# Shaping a nanobody against the toxin RelG

Our target was the toxin RelG from Flavisolibacter ginsenosidimutans. The site was a largely helical surface, where hydrophobic side chains lay among lysines and glutamates.

Target sequence: MYKVFVSEKVENEVKKIPIQYAKKIVEKINLLSENPRPYGNNKLSGFDNLYRIRVGIYRIIYTIEDEILTVEVVKVDHRNSAYK

Starting nanobody: EVQLAESGGGLVEPGGSLRLSCAASGRTFGSLTFGWGRQAPGKQRELVATIFPNGLTLYVDSVKGRFTISRDNAKNTVYLQMNSLKPEDTAVYYCNASRPTVSGDDYDSWGQGTQVTVSS

Computed backbone of the complex, before any changes:
């Protein structure tokens, strides 16, 4: 069972999202405690330990630390955001 | 499967209050996400409030500050306290239960609905 950390900043960003997507986003985040690599996840190339899952037009960006069974949600943003 | 039964709807004057109840049976109540949706005649059903197993709540902007979703795990019941009701809140209100799965096949169930009418 992984510990999932979500900062107050990320929580506040999710609360600004339309409720039908925000609900699904929170549900997917909560599932990361049971499976940090769920169906539809992608490890982002060019980054250490950074993963993505999608919910409609939104994406959840997070890290996985298997040695300490920890997931940190880094951000939730629009899929079309510039990404470097 | 979970079965959902809504109650508490009725006719109310603008500015009034109602409390809707949703009795849930069948599945383990504590692991489910619950919500309330509403559907006015000729319109799409819209989700207006959600409460997660950990107690986090979400609301649509049109009801923030007026509606409060809550859950009572001992009674397997979800509530929607509706204050400062407006004619635009008139709709059939449906209870929703959902659970994500690790396989990606999300569970999502709706009740039969209860009518709320706000008459000016």
């Amino acid at each position: 069972m992984y510990k999932v950390f979500v900062s107050e900043k990320v929580e506040n960003e999710v609360k600004k999202i339309p409720i039908q997507y925000a609900k699904k986003i929170v549900e997917k985040i909560n599932l990361l405690s049971e499976n940090p690599r769920p169906y539809g996840n992608n490890k982002l190339s060019g980054f250490d330990n950074l993963y993505r899952i999608r919910v409609g037009i939104y994406r959840i960006i997070y890290t996985i630390e298997d040695e300490i069974l920890t997931v940190e949600v880094v951000k939730v943003d629009h899929r079309n955001s510039a990404y470097k | 499967e979970v079965q959902l039964a809504e109650s508490g709807g009725g006719l109310v004057e603008p500015g009034g209050s109602l409390r809707l109840s949703c009795a849930a049976s069948g599945r383990t109540f504590g692991s489910l996400t619950f919500g309330w949706g509403r559907q006015a005649p000729g319109k799409q059903r819209e989700l207006v409030a959600t409460i997660f197993p950990n107690g986090l709540t979400l609301y649509v902007d049109s009801v923030k500050g007026r509606f409060t979703i809550s859950r009572d795990n001992a009674k397997n019941t979800v509530y929607l306290q509706m204050n400062s009701l407006k004619p635009e809140d008139t709709a059939v209100y449906y209870c929703n239960a959902s659970r994500p799965t690790v396989s990606g096949d999300d569970y999502d169930s709706w009740g039969q609905g209860t009518q709320v009418t706000v008459s000016s």

Numbering runs sequentially along each chain, without an antibody scheme. All structures and effects described here were computed, and none was measured experimentally.

At the start, the binder's CDR2 and neighbouring framework covered the target's Ile19, Ala22, Lys23, Val26 and Glu27. CDR3 made hydrogen bonds to the target's Lys23 and Glu27 and reached Leu31. Each trial was compared with the baseline, meaning the best design so far. Substitutions always refer to the binder.

## Trial 1: Tyr59Phe and Thr101Ser

We begin with Tyr59Phe in CDR2 and Thr101Ser in CDR3, whose joint predicted effect was positive. Before and after, position 59 only grazed the target's Ile19, and position 101 its Leu31. The binder's Leu58 gained contact with target Lys23, but these small shifts did not clearly explain the improvement. The pair entered the baseline.

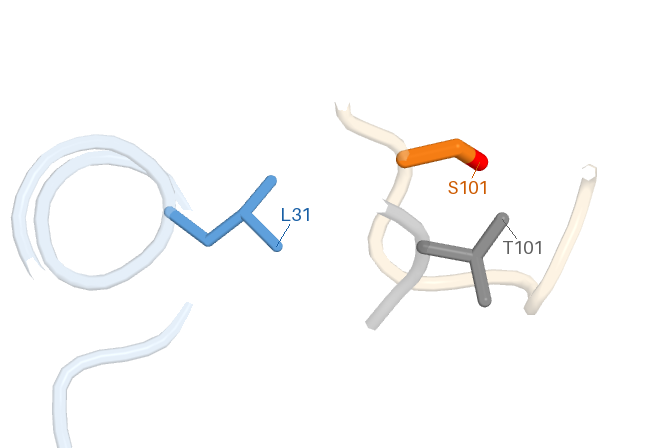
Thr101Ser beside target Leu31, with the old side chain gray, the new one orange and the target blue. Here and below, any dashes link polar atoms that lie close in one sampled model; the discussion ignores those that don't recur across predictions.

## Trial 2: Thr50Lys and Leu58Phe

Thr50Lys and Leu58Phe, both in CDR2, were predicted to be severely damaging, and the variant could not be placed reliably. Thr50 had rested against the target's Lys23, so a lysine there may have been repelled. Leu58 had fitted among target Lys15, Ile19, Ala22 and Lys23, possibly leaving little room for a ring. Neither substitution was kept.

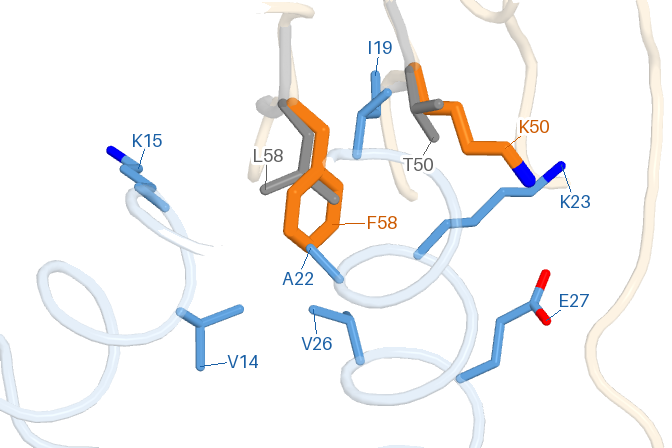
Leu58Phe and Thr50Lys overlaid on the baseline pose, near target Ile19, Ala22 and Lys23.

## Trial 3: Phe52Leu, Leu58Asp, Phe59Leu and Ser98Ala

With Phe52Leu, Leu58Asp and Phe59Leu in CDR2 and Ser98Ala in CDR3, the nanobody was predicted to bind far worse. No dependable complex emerged. The set removed the ring lying against target Lys23 and Val26, put a charge where leucine had covered Ile19, and deleted a hydroxyl bonded to Lys23. Any of these could have mattered, and the baseline stood.

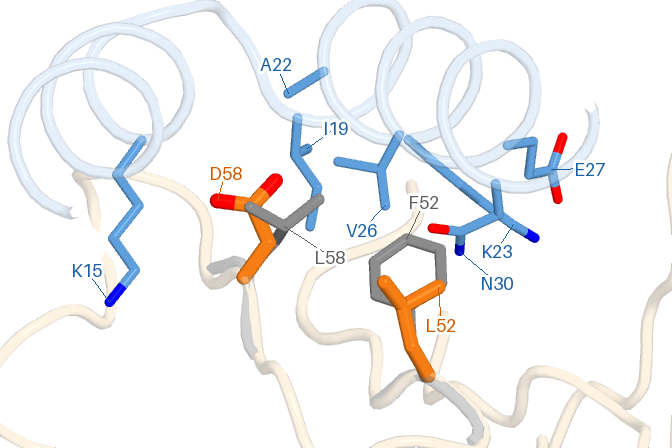
Leu58Asp and Phe52Leu overlaid on the baseline pose, near target Ile19, Lys23 and Val26.

## Trial 4: Val102Leu

Val102Leu in CDR3 was predicted to be tolerated, with essentially no change. Both side chains lay against the target's Leu31, so the extra carbon apparently added little to an existing hydrophobic contact. Valine stayed.

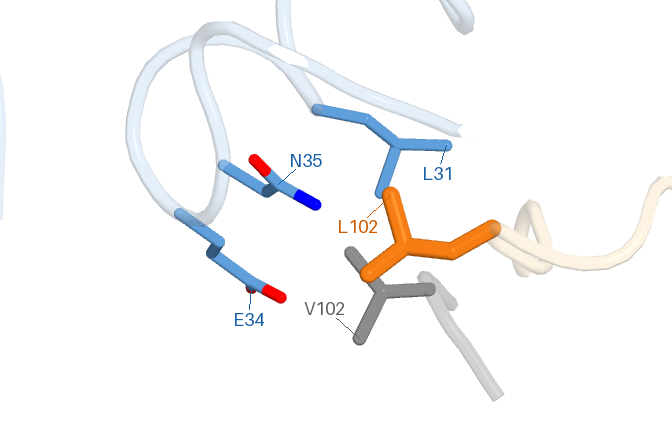
Val102Leu with target Leu31, Glu34 and Asn35.

## Trial 5: Ser31Lys, Phe59Tyr, Ser98Asp and Val102Ala

For Ser31Lys in CDR1, the reversion Phe59Tyr, Ser98Asp and Val102Ala, the predicted effect was negative. Asp98 replaced serine's hydrogen bond to target Lys23 with a salt bridge, but also sat near the like charge of Glu27. Ala102 only brushed target Leu31, and the binder's Val60 lost Ile19, although Leu56 gained Glu11. Positions 31 and 59 remained peripheral. Repulsion and thinner packing may have outweighed the gains, and the set was dropped.

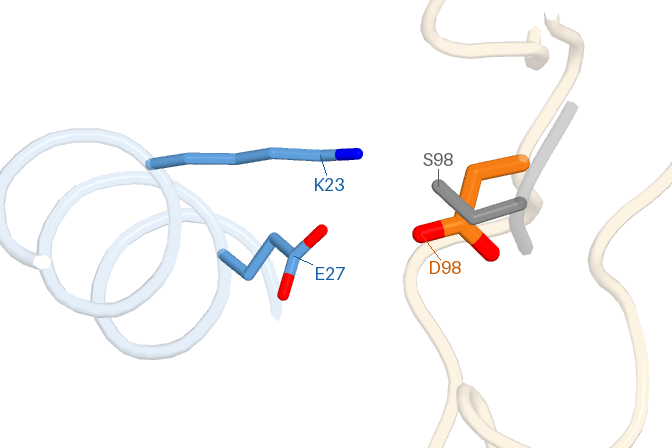
Ser98Asp with target Lys23 and Glu27.

## Trial 6: Thr57Ala

The predicted effect of Thr57Ala in CDR2 was neutral. Either residue made only glancing contact with the target's Lys15, suggesting that this side chain contributed little. The binder's Leu58 lost contact with target Lys23 at no evident cost. The baseline kept threonine.

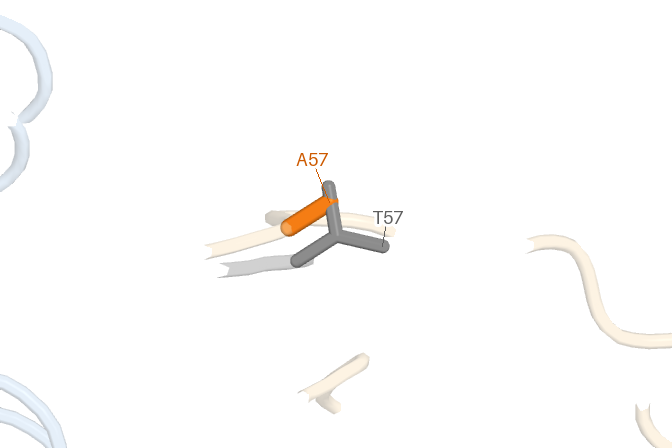
Thr57Ala, with no target residue near enough to be drawn.

## Trial 7: Ser98Ile

Ser98Ile was predicted to be highly damaging, leaving the binding geometry unresolved. Serine had offered a small hydroxyl to the target's Lys23. Isoleucine could not make that hydrogen bond and probably brought unwelcome hydrophobic bulk between Lys23 and Glu27. Serine was retained.

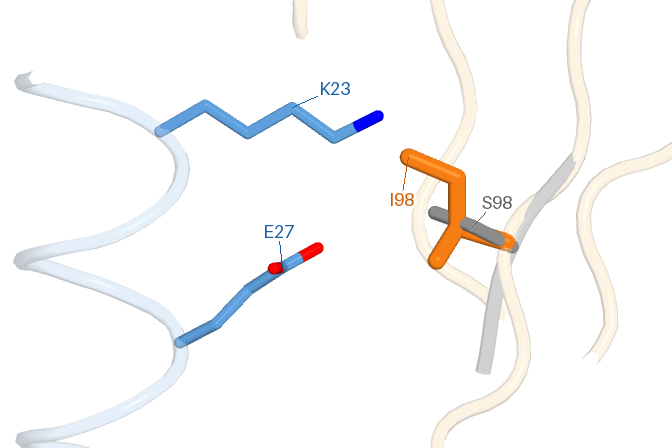
Ser98Ile overlaid on the baseline pose, beside target Lys23 and Glu27.

## Trial 8: Phe52Tyr

The Phe52Tyr variant was predicted to bind much worse, and its placement was uncertain. Notice that only a hydroxyl was added. Phenylalanine had lain against the target's Lys23 and Val26, where there may have been no room or suitable partner for that group, though the contacts could not confirm this. Phenylalanine remained.

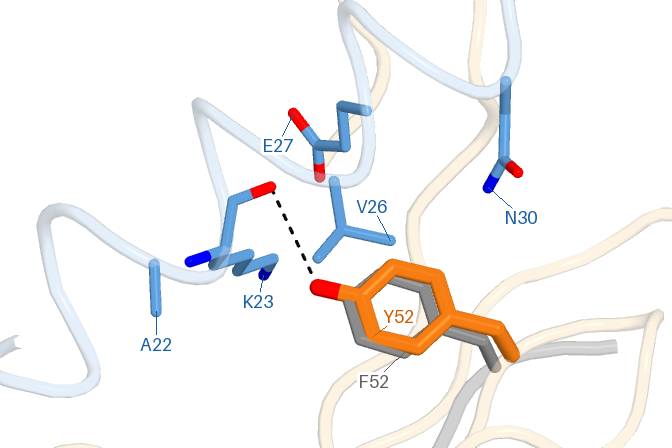
Phe52Tyr with target Lys23, Val26, Glu27 and Asn30.

## Trial 9: Thr50Glu

Thr50Glu was predicted to be advantageous. Threonine had simply rested against the target's Lys23. Glutamate kept that contact, formed a salt bridge with the lysine and extended to Ile19, while the binder's Leu56 picked up target Glu11. A longer, acidic side chain seemed to supply both packing and a complementary charge. Glu50 joined the baseline.

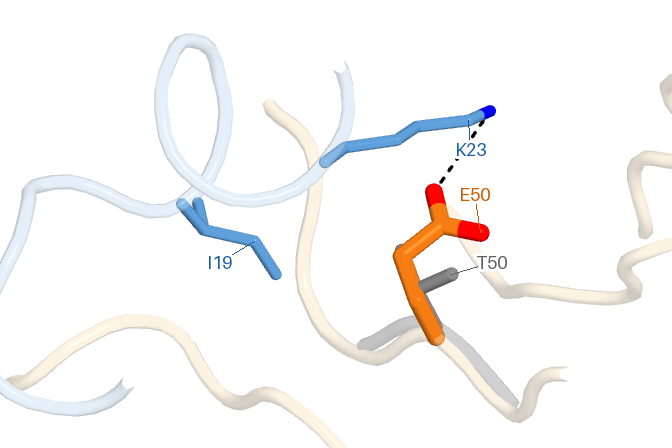
Thr50Glu with target Ile19 and Lys23.

## Trial 10: Phe52Leu, Leu56Gln, Pro100Thr and Val102Gly

Phe52Leu and Leu56Gln in CDR2, with Pro100Thr and Val102Gly in CDR3, had a strongly negative predicted effect. Modelling found no trustworthy arrangement. The first two original residues had covered the target's Val26, and the other two its Leu31. Smaller or more polar replacements plausibly weakened both patches, and losing proline while adding glycine may have loosened CDR3. All were discarded.

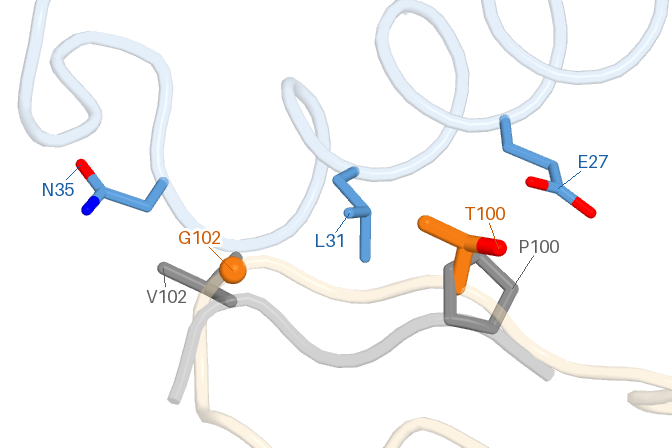
Pro100Thr and Val102Gly overlaid on the baseline pose, near target Glu27, Leu31 and Asn35.

## Trial 11: Phe52Lys and Leu58Glu

Combining Phe52Lys with Leu58Glu gave a design predicted to bind far worse, with no reliable position on the target. Target Glu27 and Lys15 might look like inviting partners for these charges. However, the original residues had covered Val26, Ile19, Ala22 and the flank of Lys23, a surface probably better served by hydrophobic groups. The baseline was unchanged.

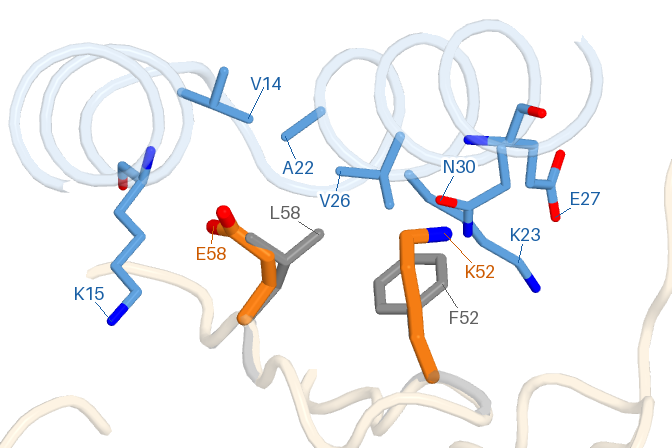
Leu58Glu and Phe52Lys overlaid on the baseline pose, near target Lys15, Lys23, Val26 and Glu27.

## Trial 12: Leu58Arg, Asn96Thr, Ser98Thr and Val102Lys

Leu58Arg, together with Asn96Thr, Ser98Thr and Val102Lys in CDR3, was predicted to be very damaging. The complex was poorly defined. Asn96 and Ser98 had both hydrogen-bonded to the target's Lys23, and branched threonines may not have reproduced that geometry. Positive charges also replaced the hydrophobic residues facing target Ile19 and Leu31. No single cause could be isolated, and nothing was kept.

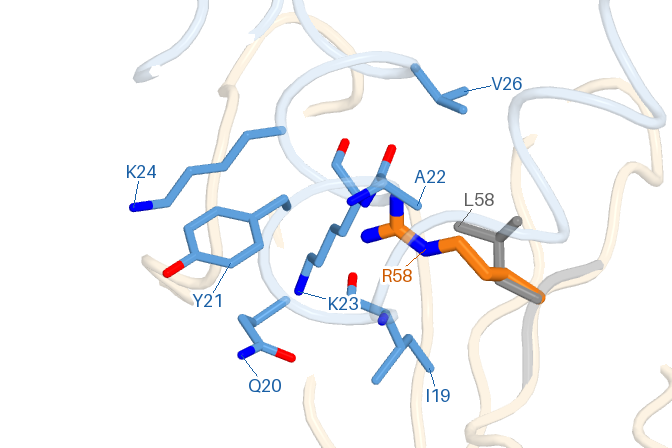
Leu58Arg overlaid on the baseline pose, near target Ile19, Ala22 and Lys23.

## Trial 13: Leu56Val and Ser98Arg

For Leu56Val with Ser98Arg, the predicted effect was sharply negative, and no convincing binding mode appeared. Leu56 had spanned the target's Glu11 and Val26, which the shorter valine might not manage. Arginine put a bulky positive group where serine had bonded to target Lys23, perhaps crowding and repelling it. The pair was set aside.

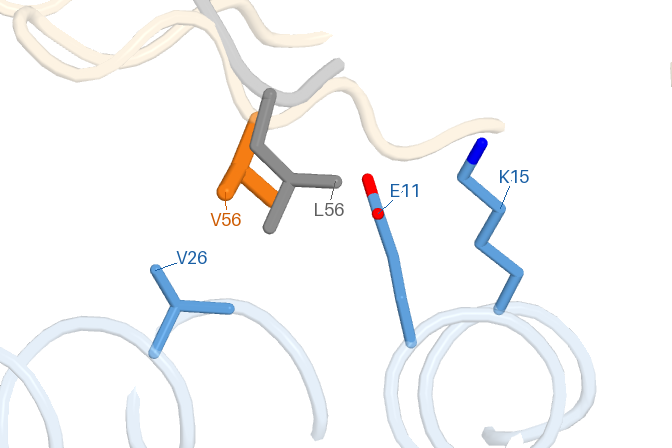
Leu56Val with target Glu11, Lys15 and Val26.

## Trial 14: Leu32Phe, Asn54Lys, Asp106Asn and Asp108Glu

With Leu32Phe in CDR1, Asn54Lys in CDR2, and Asp106Asn and Asp108Glu in CDR3, the design was predicted to bind better. None of the original residues had made steady contact. Afterwards, Lys54 just reached the target's Val4 and Glu108 its Lys23, while Phe32 and Asn106 still had no stable partner. The binder's Leu58 lost contact with Lys23. These marginal changes neither explained the gain nor singled out one substitution. The whole set entered the baseline.

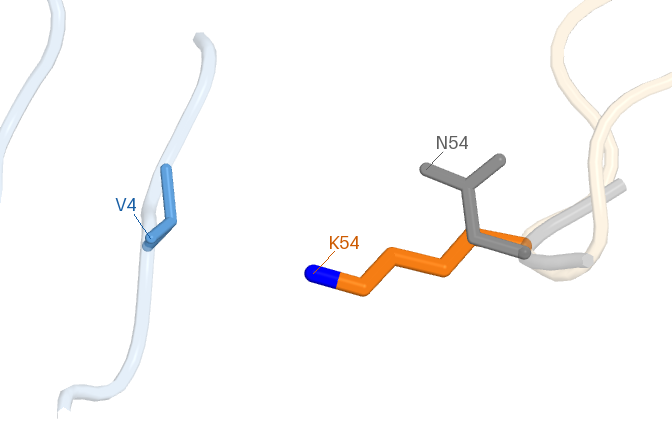
Asn54Lys beside target Val4.

## Trial 15: Leu58Phe and Phe59Arg

Leu58Phe paired with Phe59Arg was predicted to be severely damaging, and the orientation on the target became unclear. Leu58 had nestled against target Lys15, Ile19 and Ala22, whereas Phe59 had only skimmed Ile19. Crowding at position 58 would also fit trial 2, but arginine's positive charge near a lysine-rich surface could have contributed. Neither was adopted.

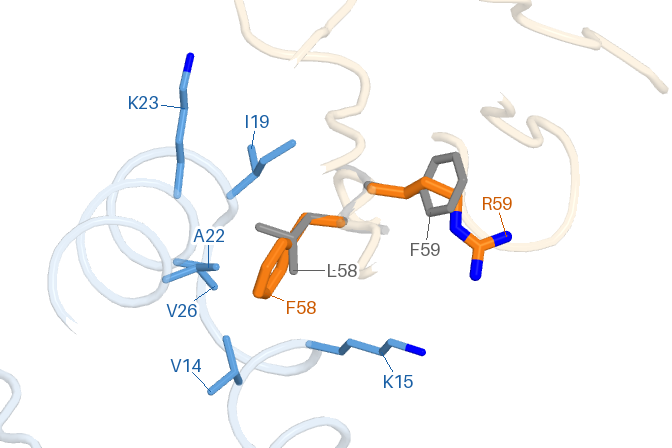
Leu58Phe and Phe59Arg overlaid on the baseline pose, near target Lys15, Ile19 and Ala22.

## Trial 16: Glu50Thr

The reversion Glu50Thr was predicted to bind worse. Threonine still lay against the target's Lys23, but the salt bridge and the contact with Ile19 disappeared. A hydrogen bond from the binder's Ser98 to target Glu27 evidently did not compensate. This mirrored trial 9, supporting the value of glutamate, which stayed.

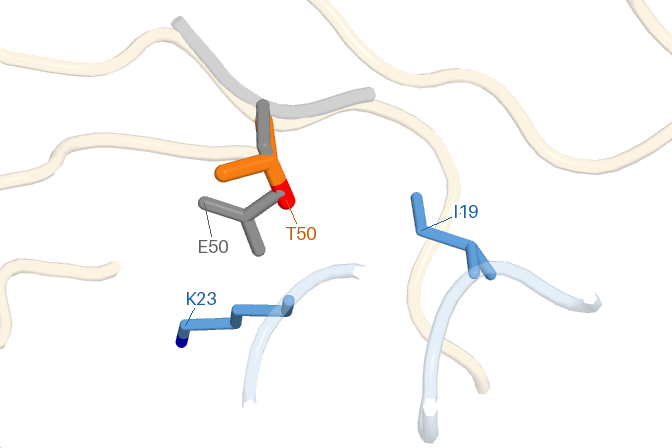
Glu50Thr with target Ile19 and Lys23.

## What this target wants from a binder

The best design came from trial 14 and was predicted to bind far better than the start, with a confidently modelled interface. It carried Leu32Phe, Thr50Glu, Asn54Lys, Tyr59Phe, Thr101Ser, Asp106Asn and Asp108Glu.

Final nanobody: EVQLAESGGGLVEPGGSLRLSCAASGRTFGSFTFGWGRQAPGKQRELVAEIFPKGLTLFVDSVKGRFTISRDNAKNTVYLQMNSLKPEDTAVYYCNASRPSVSGDNYESWGQGTQVTVSS

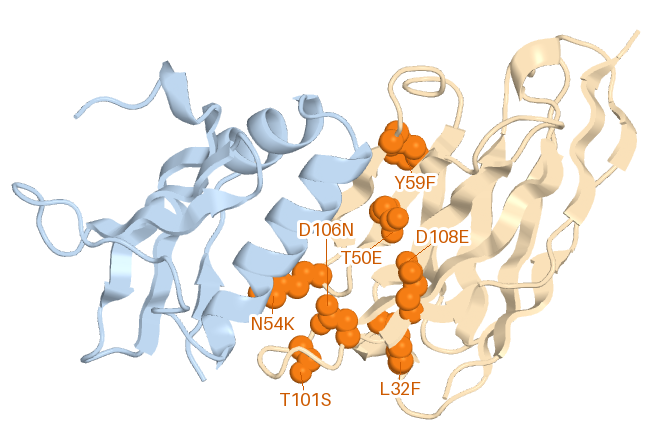
The final complex, with the target pale blue, the binder pale orange and side chains differing from the start as orange spheres.

So what did the predictions favor? At the centre was the target's Lys23, served by a salt bridge from the binder's Glu50 and hydrogen bonds from Asn96 and Ser98. Position 50 favored glutamate over threonine, and position 98 appeared to need a small, neutral, polar side chain.

Around that centre, the predictions favored hydrophobic cover. The binder's Phe52 and Leu56 met target Val26, while Leu47, Leu58 and Val60 met Ile19. Pro100 and Val102 covered target Leu31, with leucine equally acceptable at 102. At the edge, framework Lys64 hydrogen-bonded to the backbone of target Lys15.

The clearest things to avoid were tyrosine at 52 and isoleucine at 98, each predicted to be very damaging alone. Every variant replacing Leu58 or putting a positive charge at 50 or 98 also fared badly, although always alongside other substitutions. The predictions favored preserving the close-fitting hydrophobic residues and offering Lys23 an acidic partner from position 50.